# A nanobody against a DUF961 domain-containing protein

The surface covered by the binder was mostly an exposed loop that mixed charged and nonpolar side chains, together with parts of the neighbouring strands. It belonged to a DUF961 domain-containing protein from Eubacteriales, of which this sequence may be a single domain. The binder was a 126-residue nanobody. Every structure and outcome described here was computed, and none was measured in a laboratory.

Target sequence: MALKKLNQFNYFDAEGFFSKLKLITVGSTVWKEYGSNVVKGTKLEVVIASDKHRYNSNEGEVVNNMYEKLTVKLPKEMDVPMNVEVKLINPEASIYGEYRNQLSIVAEDVQVVSK

Starting nanobody: EVQLVESGGGLVQAGDSLRLSCTASGRTSDIYIWAWFRQAPGKEREFVSVIRVNSGKTDYADSVRGRFSISADSAKNTVYLQMNSLKPEDTAVYYCAVGLSPYYRPSRRETQYDHWGQGTQVTVSS

The predicted pose of the binder on its target:
Amino acid sequence: MALKKLNQFNYFDAEGFFSKLKLITVGSTVWKEYGSNVVKGTKLEVVIASDKHRYNSNEGEVVNNMYEKLTVKLPKEMDVPMNVEVKLINPEASIYGEYRNQLSIVAEDVQVVSK
Amino acid sequence: EVQLVESGGGLVQAGDSLRLSCTASGRTSDIYIWAWFRQAPGKEREFVSVIRVNSGKTDYADSVRGRFSISADSAKNTVYLQMNSLKPEDTAVYYCAVGLSPYYRPSRRETQYDHWGQGTQVTVSS
């Protein structure tokens, strides 16, 4: 078997991961192409305000991701209100970093959750 | 879903005027920005004009500023493009597009818009 570059096709279940999280907006900046002034969209910062996942964990260990901050890249130039709950539309994500504990997140859009 | 239908295209002579219309159907209450783009033969599609519904603020490509005027009629779910002093270089397929979020900024970028019409041909002869 001689297939190449298969690790590029690893899959992160973004729909599943975000489905049990409540995300609150806390910041926004312009997303620009690295090293240029070319606008790509918006970097939206959110905090996990509720995490209903059950993570695999060692006996006696308590694991959740509440209060962790995430950056969501959006291909839209947006003025999203702060301190509101949002839902990510068609998110995609991949794990990165030396300790594989960071997410690179792109979503097509966000919707503000009413009420 | 939102569906967009352009109309009003045709063949005209240089110096003439045309008025394009684009009517939306479906879930139209979420339309916050309307835009026109155009694509000439052999060229990439380019921005023409945008209007933000609630504020009425507009923007135009430099090549059409002062000649073209965008307006919206929210009661009819329709955007218009009044094209005056037409030139042969205005020959293109004209597309309307919409943005469906109150949080979107008006933009010259195609990726800003959620739904697109199928286009209407404008041909300006010299």
């Amino acid at each position: 078997m001689a297939l190449k570059k298969l690790n590029q096709f690893n899959y992160f279940d973004a729909e599943g991961f975000f489905s049990k999280l409540k995300l609150i907006t806390v910041g926004s900046t312009v997303w620009k192409e690295y090293g240029s002034n070319v606008v790509k969209g918006t970097k939206l910062e959110v905090v996990i305000a509720s995490d209903k996942h059950r993570y695999n964990s060692n006996e006696g260990e308590v694991v959740n991701n509440m209060y962790e901050k995430l950056t969501v890249k959006l291909p839209k130039e947006m003025d999203v209100p702060m301190n509101v709950e949002v839902k990510l539309i068609n998110p995609e994500a991949s794990i990165y970093g030396e300790y594989r504990n960071q997410l690179s997140i792109v979503a097509e859009d966000v919707q503000v959750v009413s009420k | 879903e939102v569906q967009l239908v352009e109309s009003g295209g045709g063949l005209v002579q240089a110096g003439d005027s045309l008025r394009l219309s684009c009517t939306a159907s479906g879930r139209t209450s979420d339309i916050y920005i309307w835009a026109w783009f155009r694509q000439a033969p052999g060229k990439e599609r380019e921005f023409v004009s945008v209007i933000r519904v609630n504020s009425g603020k507009t923007d135009y490509a430099d090549s059409v500023r002062g000649r073209f005027s965008i307006s919206a009629d929210s009661a009819k779910n329709t955007v218009y493009l009044q094209m005056n002093s037409l030139k042969p270089e205005d020959t293109a397929v004209y597309y309307c597009a919409v943005g469906l979020s109150p949080y979107y900024r008006p933009s010259r970028r195609e990726t800003q818009y959620d739904h697109w019409g199928q286009g209407t041909q404008v041909t300006v002869s010299s």

Residues are numbered sequentially along each chain, without an antibody numbering scheme. The nanobody made its contacts through its third binding loop, CDR3, where all the substitutions fell. This loop ran along target residues Lys76 to Pro81 and also reached the target's Lys40, Asp109 and Val112. Each round made one substitution in the current lead, the best design so far, and compared the two.

Round 1. The nanobody's Tyr103 formed a backbone-to-backbone hydrogen bond with target Asp79 and rested against Asp79, Val80, Pro81 and Val112. Changing Tyr103 to Phe was predicted to be harmless, with no real gain, so the starting design remained the lead. Phenylalanine kept the backbone bond and all the packing except that with Val80. The tyrosine hydroxyl therefore seemed to add little.

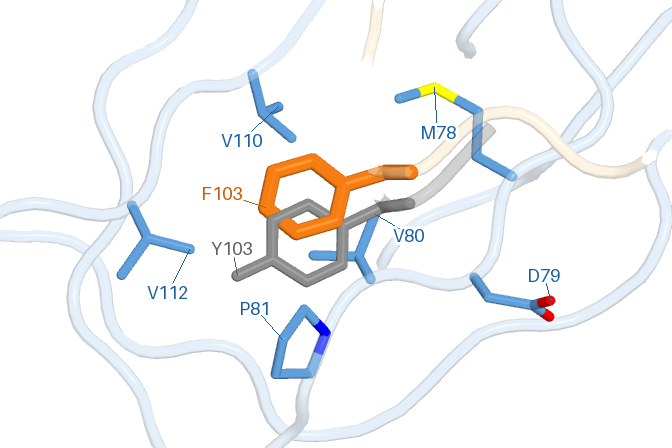
Tyr103 to Phe near target Asp79, Val80, Pro81 and Val112, with the old side chain in gray, the new one in orange and target residues in blue. The close-ups each come from a single predicted structure, whose polar contacts are dashed; the text follows the consensus of the predictions, so the two can differ.

Round 2. The substitution Gln112 to Phe replaced a nanobody residue that lay against target Lys76 and Glu77 and hydrogen-bonded with both. It was predicted to be very harmful and was discarded. The variant could not be placed on the target with confidence, leaving no new contacts to read. A rigid ring may have been too bulky here, and its side chain could not bond to the Glu77 backbone as the amide had.

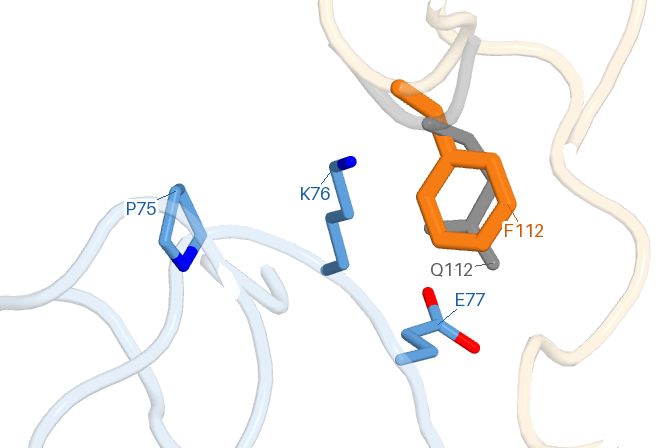
Gln112 to Phe beside target Pro75, Lys76 and Glu77.

Round 3. The nanobody's Tyr104 packed against target Lys76, Met78 and Asp109 and hydrogen-bonded to Asp109. The prediction for Tyr104 to Val was harmful, and tyrosine stayed. Valine still touched Lys76 and Met78 but no longer reached Asp109. The nanobody's Ser101 picked up a bond to that aspartate, while its Ser107 and Arg109 lost bonds to target Glu77 and Lys40. A short side chain probably could not span the site, and the surrounding loop adjusted.

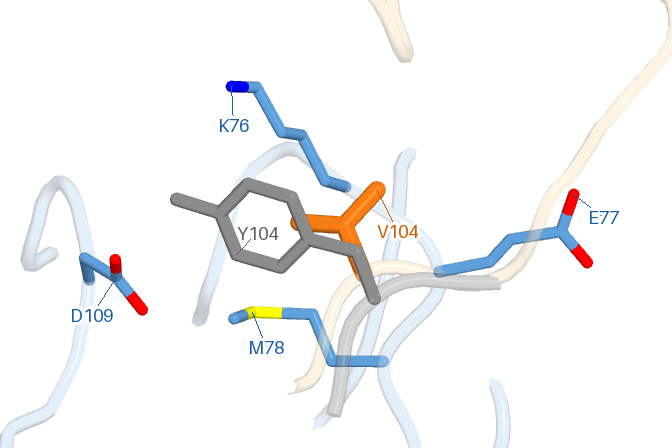
Tyr104 to Val among target Lys76, Met78 and Asp109.

Round 4. Tyr103 to Thr removed the nanobody ring that covered target Asp79, Val80, Pro81 and Val112. This was predicted to be harmful and was not kept. Threonine retained only the backbone bond to Asp79, and a new salt bridge from the nanobody's Arg52 to Asp79 did not make up the difference. Set beside the phenylalanine result, this suggested that the ring's nonpolar surface mattered.

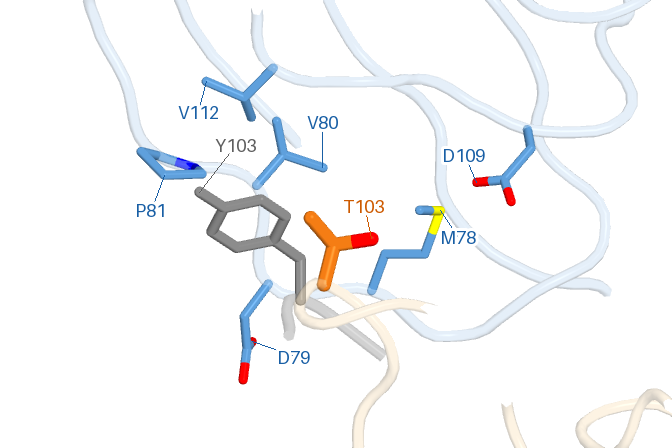
Tyr103 to Thr near target Asp79, Val80, Pro81 and Val112.

Round 5. The nanobody's Gln112, which packed and hydrogen-bonded along target Lys76 and Glu77, was shortened by one carbon in the substitution Gln112 to Asn. The change was predicted to be helpful, and this variant became the current lead. Asparagine kept the packing and the bond to the Glu77 backbone, though the bond to Lys76 was lost. The nanobody's Arg109 also traded its salt bridge with Glu77 for packing. These contacts did not clearly explain the gain, but a shorter amide may have fitted more easily.

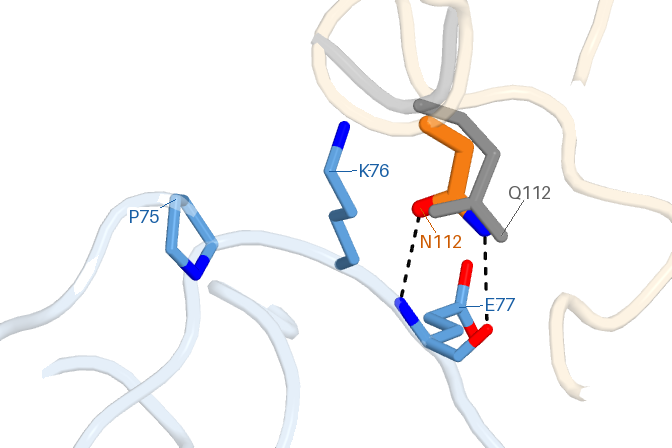
Gln112 to Asn beside target Pro75, Lys76 and Glu77.

Round 6. In the current lead, the nanobody's Arg109 hydrogen-bonded to the backbones of target Val39 and Lys40 and leaned on both residues and on Glu77. Arg109 to Leu came out as helpful in the prediction and was carried forward together with Asn112. Leucine gave up the hydrogen bonds and packed against Lys40 and Glu77, while the nanobody's Ser107 gained packing with Glu77. Lysine and glutamate have nonpolar stems beneath their charged tips, which leucine may have covered without bringing a positive charge close to Lys40.

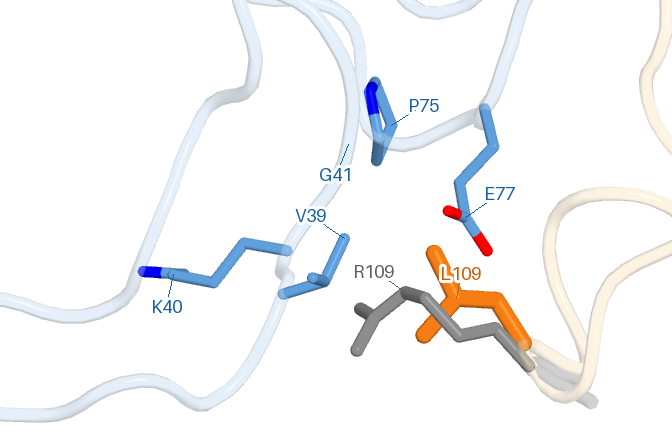
Arg109 to Leu near target Val39, Lys40 and Glu77.

Round 7. The nanobody's Arg105 paired its backbone with that of target Glu77, packed against Glu77 and Asp79, and formed a salt bridge with Asp79. Arg105 to Ile was predicted to be harmless but no better, leaving the lead unchanged. Isoleucine preserved the backbone bond and the packing. The Asp79 salt bridge was apparently dispensable, although a new one between the nanobody's Asp114 and target Lys76 may have offset its loss.

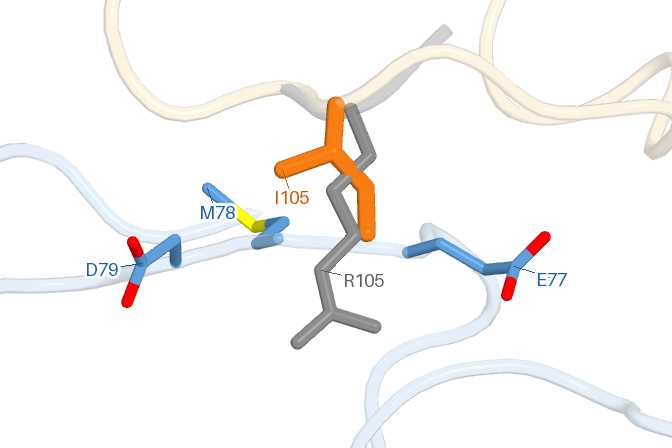
Arg105 to Ile alongside target Glu77, Met78 and Asp79.

Round 8. Leu109 to Pro altered the nanobody residue now resting on target Lys40 and Glu77. The predicted effect was severely harmful, so leucine was retained. No reliable bound arrangement emerged. Proline restricts the backbone and lacks an amide hydrogen, so it may have distorted the loop that presented the neighbouring contacts.

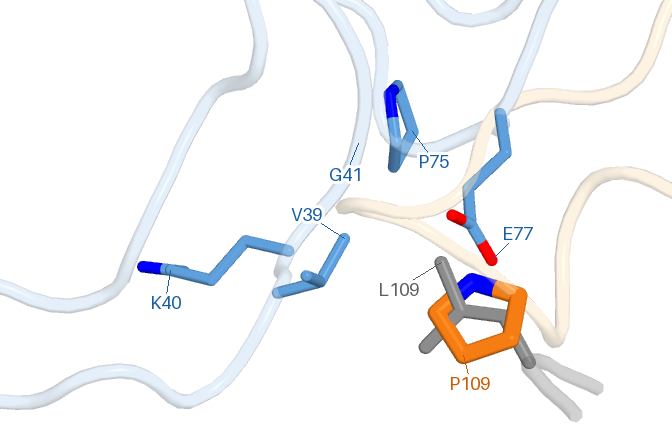
Leu109 to Pro near target Val39, Lys40 and Glu77, with the variant overlaid on the earlier design's pose.

Round 9. Arg105 to Lys exchanged one positive side chain for another where the nanobody met target Glu77 and Asp79. The swap was predicted to be neutral, and arginine stayed. Lysine reproduced the backbone bond, the packing and the salt bridge, and also touched Met78. All three residues tried here shared the backbone bond and the packing, which probably mattered more than charge.

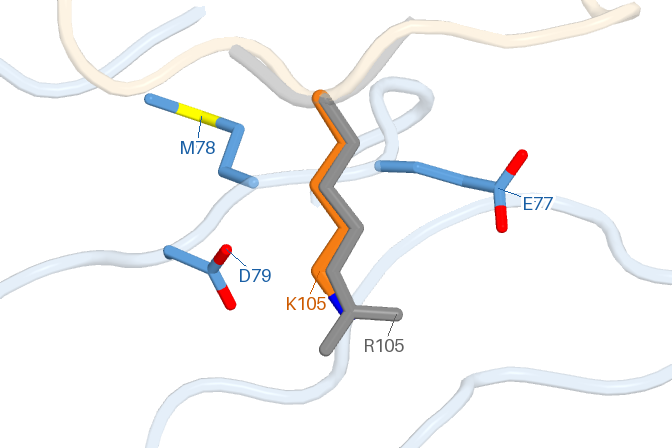
Arg105 to Lys alongside target Glu77, Met78 and Asp79.

Round 10. The nanobody's Tyr104 still reached across target Lys76 and Met78 to bond with Asp109. Tyr104 to Leu was predicted to do harm and was dropped. Like valine, leucine touched Lys76 and Met78 but missed Asp109. A larger aliphatic side chain was evidently not enough to stand in for tyrosine.

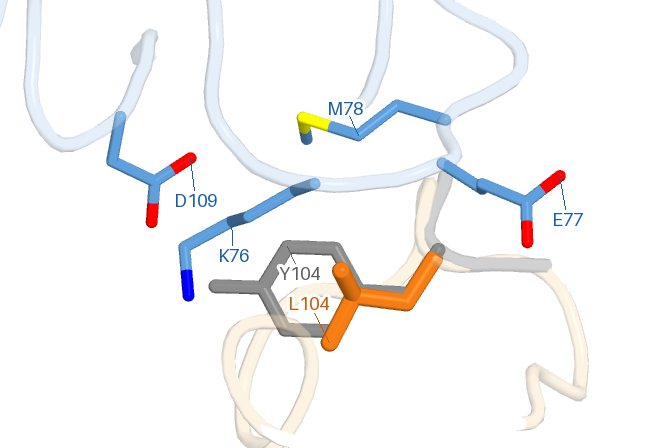
Tyr104 to Leu among target Lys76, Met78 and Asp109.

Round 11. Tyr104 to His put a smaller, polar ring in place of the nanobody tyrosine that contacted target Lys76, Met78 and Asp109. The outcome was predicted to be harmful, and the lead did not change. Histidine packed against Lys76 and Met78 and even kept a hydrogen bond to Asp109, although it no longer packed against that residue. The bond alone therefore seemed insufficient without tyrosine's size and reach.

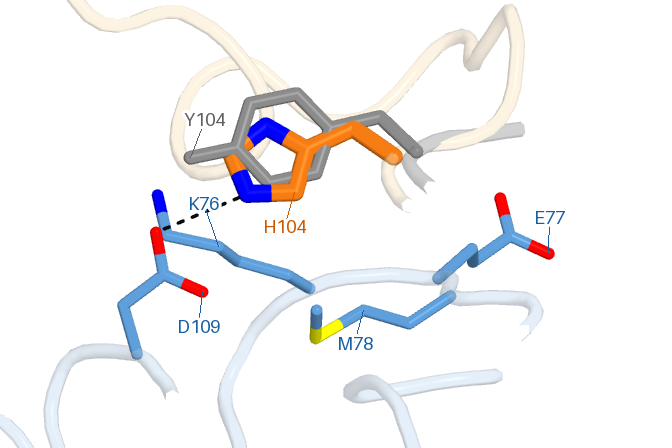
Tyr104 to His among target Lys76, Met78 and Asp109.

Round 12. The nanobody's Asp114 sat near another negative charge, target Asp109, and had lost its original salt bridge with Lys76 in round 6. Asp114 to Gln made no appreciable difference in the prediction and was not adopted. Glutamine removed the like-charge pairing and only grazed Lys76. Any repulsion was probably mild, as might be expected at the edge of an interface.

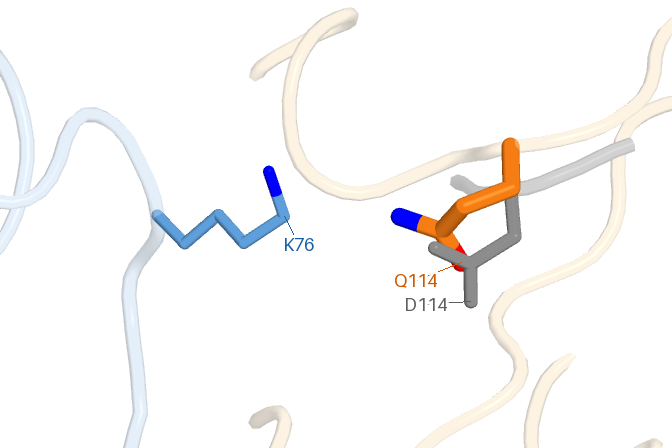
Asp114 to Gln near target Lys76.

Round 13. With Tyr104 to Glu, an acid replaced the nanobody ring lying against target Lys76, Met78 and Asp109. This was predicted to be strongly harmful and was rejected. Glutamate formed a salt bridge with Lys76, but it lost Met78 and brought a negative charge close to Asp109. The nanobody's Thr111 also lost its bond to Lys76. Repulsion added to lost packing could explain why this fared worse than valine, leucine or histidine.

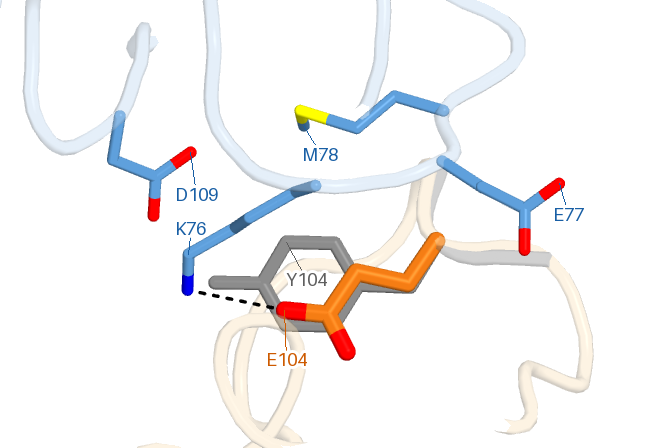
Tyr104 to Glu among target Lys76, Met78 and Asp109.

Round 14. In the current lead, the nanobody's Tyr103 bonded to the backbone of target Asp79 and packed against Pro81 and Val112. A harmful effect was predicted for Tyr103 to Val, so tyrosine remained. Valine kept the backbone bond and touched Asp79 and Val80, but reached neither Pro81 nor Val112. Threonine had missed the same pair and phenylalanine had covered it, pointing to these two target residues as the ring's important partners.

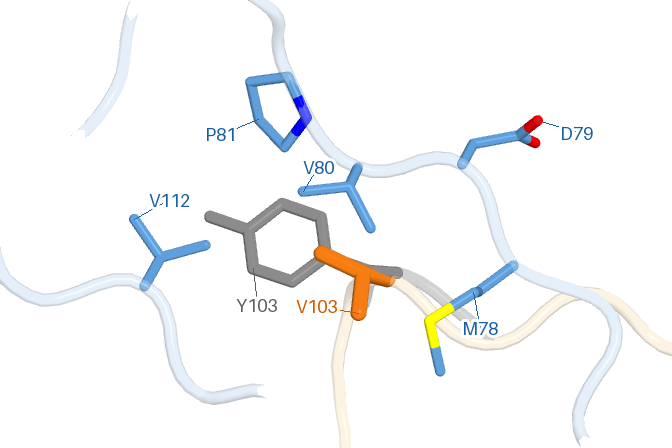
Tyr103 to Val near target Asp79, Val80, Pro81 and Val112.

Round 15. Asp114 to Tyr placed a large ring where the nanobody's acid had sat close to target Asp109. It was predicted to be harmful and was set aside. Tyrosine packed against Lys76 and hydrogen-bonded to Asp109, so its contacts looked favorable and did not account for the result. It may have crowded the nanobody's Tyr104, which used the same two partners.

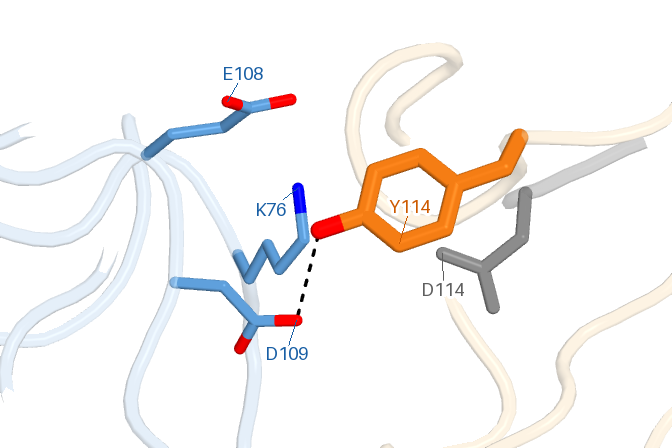
Asp114 to Tyr near target Lys76, Glu108 and Asp109.

The best design overall was the lead from round 6, which carried Gln112 to Asn and Arg109 to Leu. It was predicted to be far better than the starting nanobody, and its interface was modelled with confidence.

Final nanobody: EVQLVESGGGLVQAGDSLRLSCTASGRTSDIYIWAWFRQAPGKEREFVSVIRVNSGKTDYADSVRGRFSISADSAKNTVYLQMNSLKPEDTAVYYCAVGLSPYYRPSRLETNYDHWGQGTQVTVSS

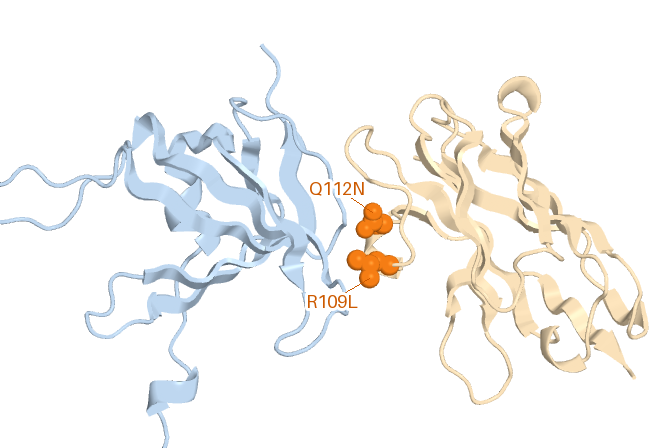
The final complex, with the target in pale blue, the nanobody in pale orange and the side chains that differ from the start as orange spheres.

The predictions favored a binder loop that paired its backbone with target Glu77 and Asp79, through nanobody positions 105 and 103, and laid two aromatic rings on the surface. Position 103 wanted tyrosine or phenylalanine to cover target Pro81 and Val112. Position 104 wanted tyrosine, which spanned target Lys76 and Met78 and bonded to Asp109. Leucine suited position 109, against target Lys40 and Glu77, and asparagine suited position 112, beside the Glu77 backbone. The nanobody's Ser107 and Thr111 added hydrogen bonds along the same target loop but were never varied. Position 105 accepted arginine, lysine or isoleucine, and position 114 accepted aspartate or glutamine. The predictions weighed against smaller side chains at 103 or 104 and tyrosine at 114, and most heavily against glutamate at 104, proline at 109 and phenylalanine at 112.